The target was a transcriptional regulator from Xanthomonadales with an XRE-family helix-turn-helix domain, possibly only part of the full protein. The site lay mainly along its C-terminal helices, and the starting design was a 93-residue, three-helix minibinder.

Target sequence: MNQGELRVLASVSARNADDQTLRLCASEEEAIAVSLRLSGCHQTEIAKRMGISGAYLTMLKKGERTLTVKMARRLIEATGWNLVRQYRDLQSALRAAQGRPREMDRISYIASFSEAA

Starting binder: SDERRRAYLRAAARLLQRLQPGVEEAFRDRGIPEDPELVQSIVAATFYNPGLEYFDDDDDDDDGPTEDTFDFDDSLEYRVNFILDVYFEQRLQ

All structures and binding outcomes here were computational estimates, and none was measured. Each mutant was compared with the parent sequence, meaning the best binder so far.

## Binder Arg5 and Tyr87

The first mutant changed arginine 5 to glutamate and tyrosine 87 to phenylalanine. Arg5 had no steady partner, while Tyr87, in helix 3, lay against target Ala96 and Ala97. The predicted effect was negative. Phe87 kept both contacts and Glu5 made none, leaving the decline unexplained.

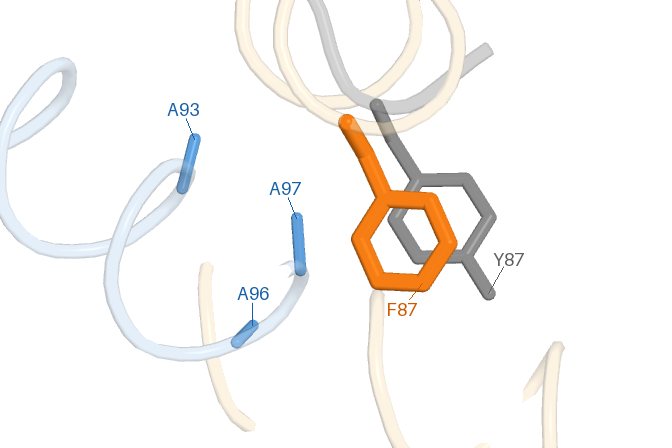
Tyrosine 87 to phenylalanine near target Ala96 and Ala97, with the old side chain gray, the new one orange and target residues blue. In every panel, a dashed line is a polar contact in that particular model; the discussion ignores those that don't recur across predictions.

## Binder Asp29 and Ser75

Next came aspartate 29 to glutamate and serine 75 to glutamate, at positions without stable target contacts. The pair was predicted to destabilize the complex severely. No reliable binding arrangement emerged, and neither swap could be singled out.

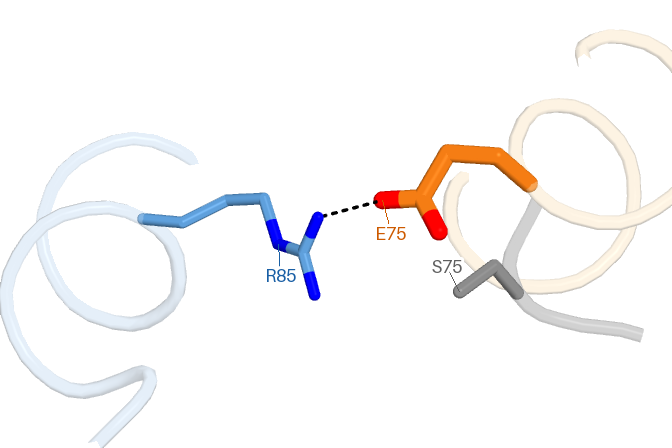
Serine 75 to glutamate near target Arg85.

## Binder Tyr48 and Tyr87

This mutant combined tyrosine 48 to glutamate with tyrosine 87 to phenylalanine. Tyr48, in helix 2, touched target Arg95, Arg102 and Glu103, hydrogen-bonding to Arg102, while Tyr87 rested on target Ala96 and Ala97.

The combination was expected to help, and it became the parent sequence. Glu48 formed a salt bridge with target Arg95, and Phe87 stayed on the alanines. An acid plausibly suited those arginines, though the swaps shared the credit.

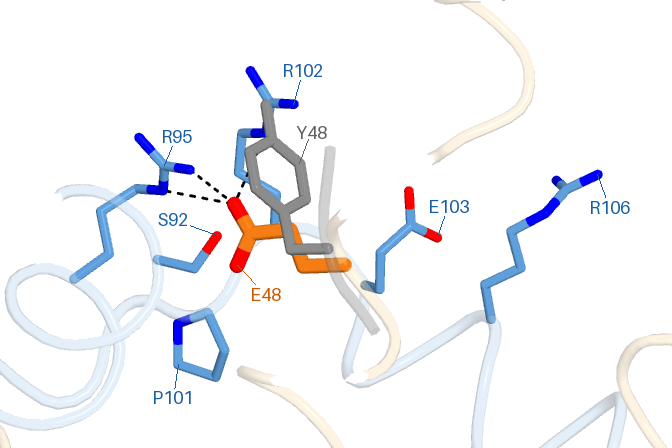
Tyrosine 48 to glutamate among target Ser92, Arg95, Arg102 and Glu103.

## Binder Ala45

Changing alanine 45 to leucine enlarged a helix 2 residue that sat against target Ser92. The predicted effect was strongly negative. The binder could no longer be placed with confidence, perhaps because leucine needed more room than this close approach allowed.

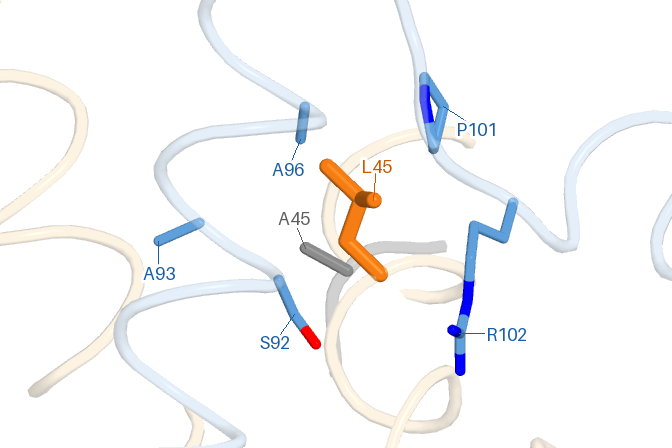
Alanine 45 to leucine, laid onto the parent's pose, near target Ser92 and Pro101.

## Binder Asn49

The swap of asparagine 49 to phenylalanine replaced a residue that touched target Arg88 and hydrogen-bonded to Asp89. It was expected to hurt badly. Phe49 found no steady partner, and binder Leu16 and Phe47 lost contacts with target Ile110 and Ile107, respectively. The ring could not replace the amide's hydrogen bond, which may have unsettled the wider interface.

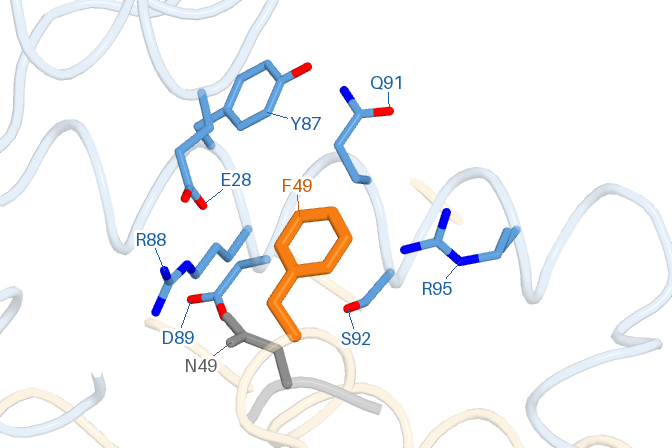
Asparagine 49 to phenylalanine beside target Arg88 and Asp89.

## Binder Phe82

In helix 3, phenylalanine 82 to leucine altered a residue nestled against target Leu22, Asp89 and Leu90. This was predicted to destabilize the complex greatly. No dependable pose remained, suggesting that leucine, although hydrophobic, could not fill the ring's space.

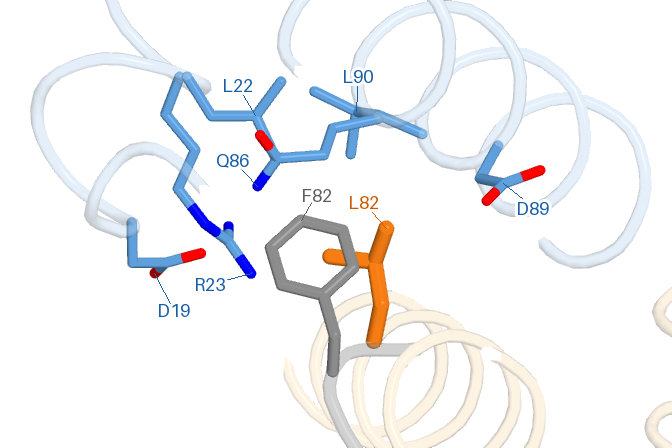
Phenylalanine 82 to leucine near target Leu22, Asp89 and Leu90.

## Binder Glu48 and Asp56

Here the swaps were glutamate 48 to lysine and aspartate 56 to glutamate. Glu48 had a salt bridge to target Arg95, whereas Asp56, in a loop, had no regular partner. The predicted effect was sharply negative, and the binder's position became uncertain. Repulsion between Lys48 and the target's arginines was a likely cause, though that swap was not tested alone.

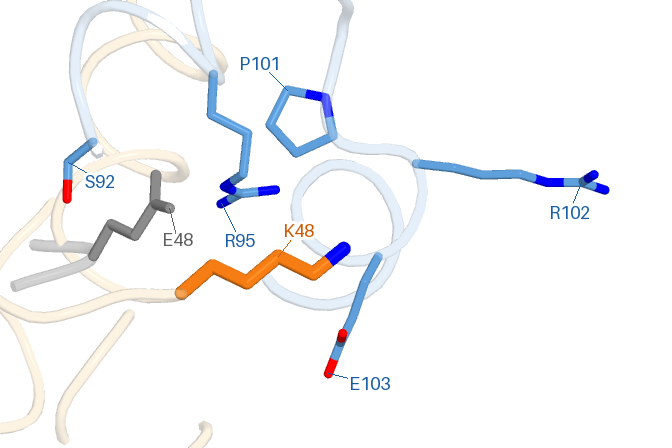
Glutamate 48 to lysine near target Arg95 and Arg102.

## Binder Phe47 and Pro50

This mutant paired phenylalanine 47 to valine with proline 50 to phenylalanine. Phe47 covered target Ile107 and Ile110, and Pro50 touched target Val69. Together the swaps were expected to hurt considerably. The binder shifted, Val47 reached only Ile107, and Phe50 made no lasting contact. Binder Ala12 and Leu16 also left Ile110, so poorer hydrophobic coverage probably contributed.

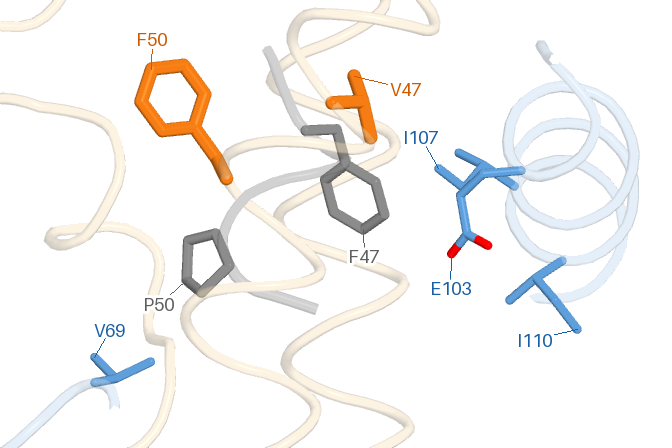
Phenylalanine 47 to valine and proline 50 to phenylalanine, with target Val69, Ile107 and Ile110.

## Binder Gln17 and Gln90

Next were glutamine 17 to glutamate and glutamine 90 to alanine. Gln17 hydrogen-bonded to target Ser114, and Gln90 leaned on target Leu94 and Ala97.

The mutant was predicted to stabilize the complex and became the parent sequence. Both new residues only grazed the old partners, so contacts did not explain the gain. Alanine's preference for helices may have played a part.

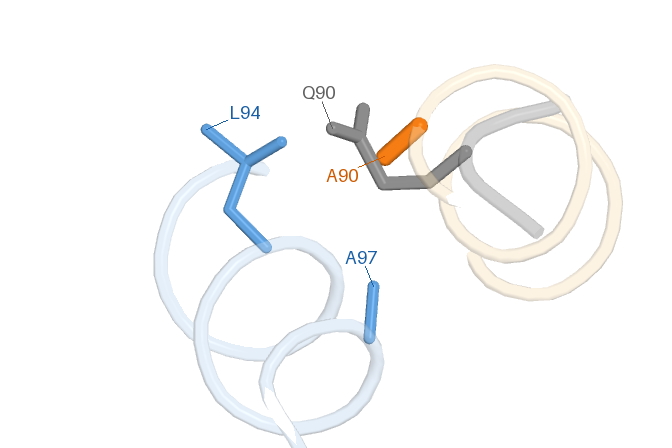
Glutamine 90 to alanine beside target Leu94 and Ala97.

## Binder Phe87

Changing phenylalanine 87 to tyrosine restored the hydroxyl on the ring facing target Ala96 and Ala97. The predicted effect was negative. Tyr87 kept those contacts, but binder Leu9 lost target Tyr109 and binder Gln40 lost target Met104.

This isolated swap favored phenylalanine, perhaps because alanine side chains offer a hydroxyl no partner. It also cast suspicion on Glu5 in the first mutant, although the backgrounds differed.

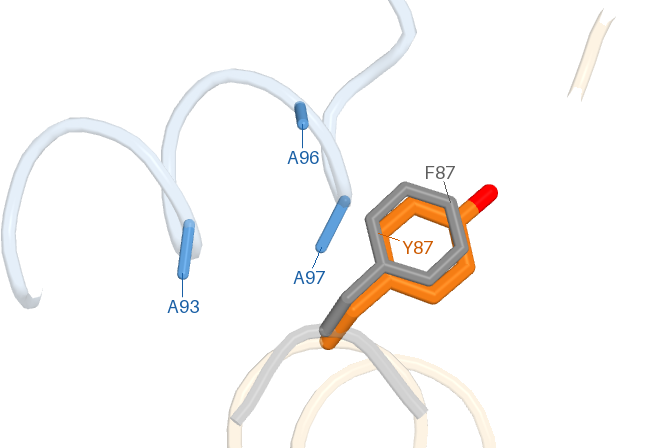
Phenylalanine 87 to tyrosine against target Ala96 and Ala97.

## Binder Arg79 and Glu89

The swaps arginine 79 to lysine and glutamate 89 to lysine both fell in helix 3. Arg79 formed a salt bridge with target Asp89 despite lying near target Arg85, and Glu89 formed one with target Arg23. The mutant was expected to hurt severely, and it gave no trustworthy pose. Lys89 may have repelled Arg23, or Lys79 may have bridged less well than arginine.

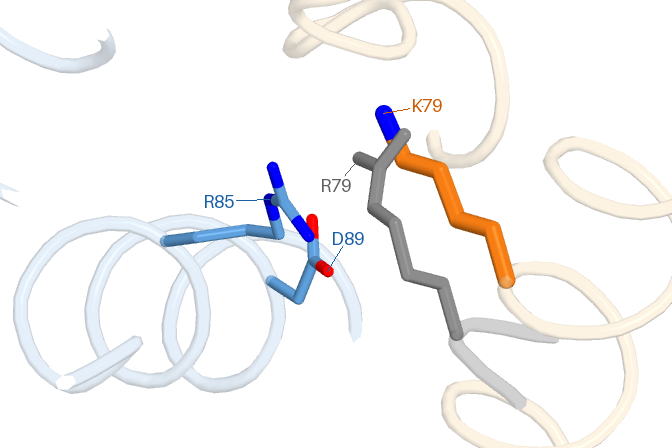
Arginine 79 to lysine near target Arg85 and Asp89.

## Binder Val43 and Ser75

This mutant carried valine 43 to tryptophan and serine 75 to glutamine. Val43 just brushed target Ile107, and Ser75 had no steady contact. The pair was predicted to destabilize the complex. Trp43 settled on Ile107 and Gln75 hydrogen-bonded to target Asn82, but binder Leu16 lost Ile107 and binder Phe47 lost target Ile110. The bulky tryptophan may have displaced useful neighbors.

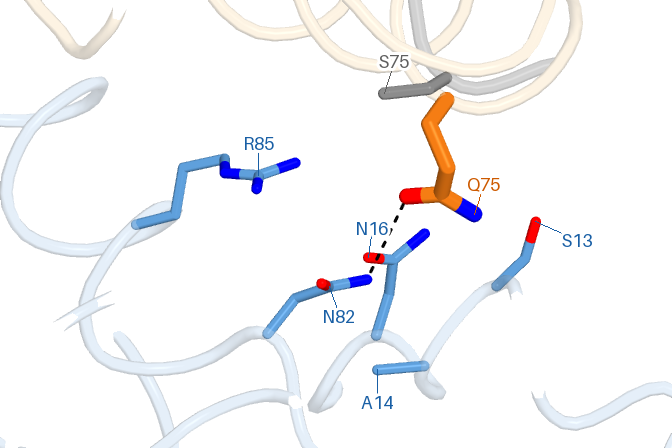
Serine 75 to glutamine near target Asn82 and Arg85.

## Binder Pro50

The swap of proline 50 to valine changed a helix 2 residue that by now had no consistent target contact. Its predicted effect was positive, and it was carried forward.

Val50 had no steady contact either, but binder Ala44 gained target Pro101 and Glu103, and binder Glu53 formed a salt bridge with target Arg85. Removing proline's backbone constraint may have let the helix settle differently.

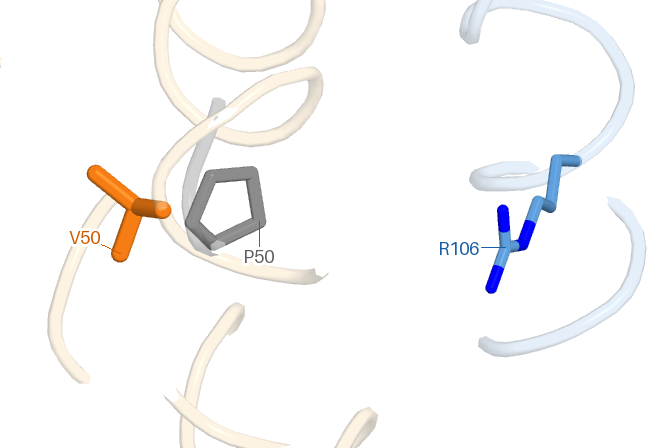
Proline 50 to valine, with target Arg106.

## Binder Ser75 and Leu76

Then came serine 75 to glutamate with leucine 76 to threonine. Ser75 grazed target Arg85, and Leu76 had no stable partner on the target. The combination was expected to hurt. Glu75 only skimmed target Asn82, and Thr76 stayed out of contact. Binder Ala45 and Arg91 lost hydrogen bonds to target Ser92 and Ala96, respectively, a possible cost despite gains elsewhere.

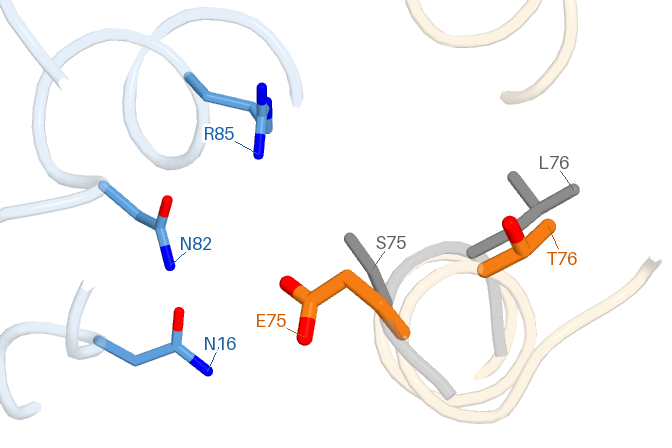
Serine 75 to glutamate and leucine 76 to threonine, near target Asn82 and Arg85.

## Binder Ala45 again

This time the swap was alanine 45 to valine, where the backbone hydrogen-bonded to target Ser92. It was predicted to destabilize the complex. Val45 touched target Ser92 and Pro101 but lost that bond. Together with leucine's larger penalty, this suggested a tight size limit.

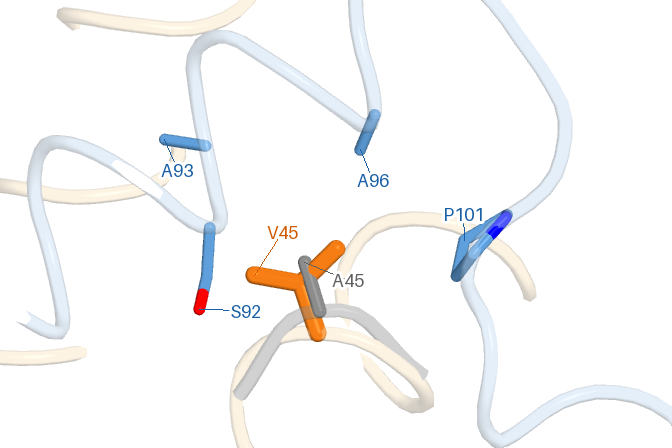
Alanine 45 to valine near target Ser92 and Pro101.

## Binder Leu15 and Leu52

This mutant joined leucine 15 to phenylalanine with leucine 52 to alanine. Leu15 had no regular target contact, and Leu52 brushed target Val69. The predicted effect was neutral, so the parent sequence stayed. Both replacements remained just as peripheral, which probably explained the tolerance.

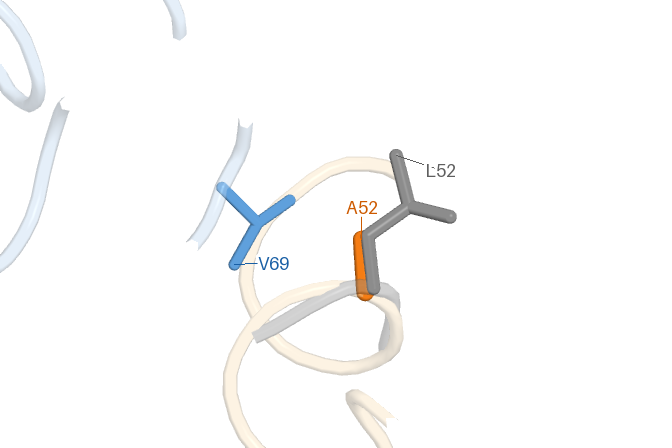
Leucine 52 to alanine near target Val69.

## Binder Leu16 and Ser75

Here the swaps were leucine 16 to isoleucine and serine 75 to glutamate. Leu16 lay on target Ile107 and Ile110, while Ser75 grazed target Arg85. The mutant was expected neither to help nor to hurt, and was not kept. Ile16 preserved both hydrophobic contacts, and Glu75 formed a salt bridge with Arg85. Glutamate at 75 thus seemed tolerable here, but brought no evident gain.

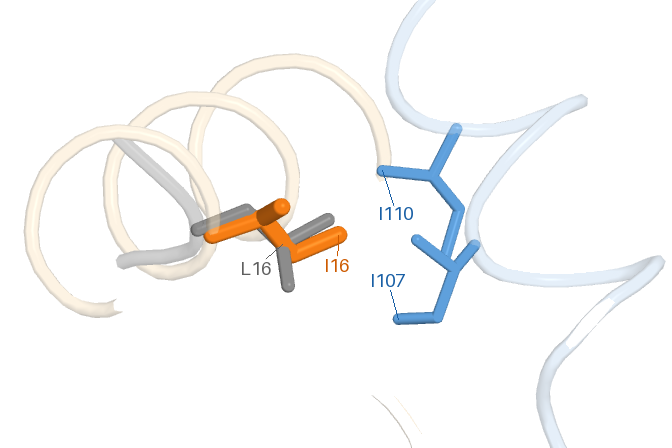
Leucine 16 to isoleucine against target Ile107 and Ile110.

## What the predictions favored

The best design came from the thirteenth mutant, and its predicted binding was far better than the starting design's. It carried Glu17, Glu48, Val50, Phe87 and Ala90.

Final binder: SDERRRAYLRAAARLLERLQPGVEEAFRDRGIPEDPELVQSIVAATFENVGLEYFDDDDDDDDGPTEDTFDFDDSLEYRVNFILDVFFEARLQ

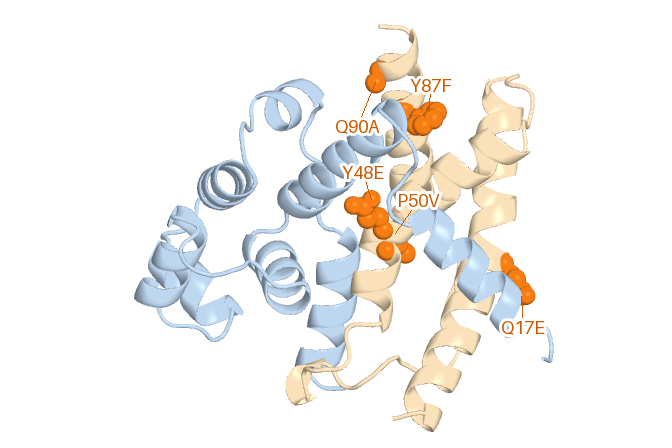
The final complex, with the target pale blue, the binder pale orange and side chains that differ from the start as orange spheres.

The predictions favored hydrophobic cover in three places: binder Leu16 and Phe47 over target Ile107 and Ile110, binder Phe82 against target Leu22 and Leu90, and binder Phe87 on target Ala96 and Ala97.

Around these, they favored matched polar partners. Binder Glu48 paired with target Arg95 and Arg102, binder Glu53 with target Arg85, and binder Glu89 with target Arg23, while binder Asn49 and Arg79 both engaged target Asp89. Position 45 did best with a small alanine, and position 50 with valine rather than proline.

Single swaps argued against enlarging binder Ala45, putting phenylalanine at 49, shrinking Phe82 or adding a hydroxyl to Phe87. Paired swaps warned, less conclusively, against shrinking Phe47, crowding position 43 or facing the target's arginines with lysine.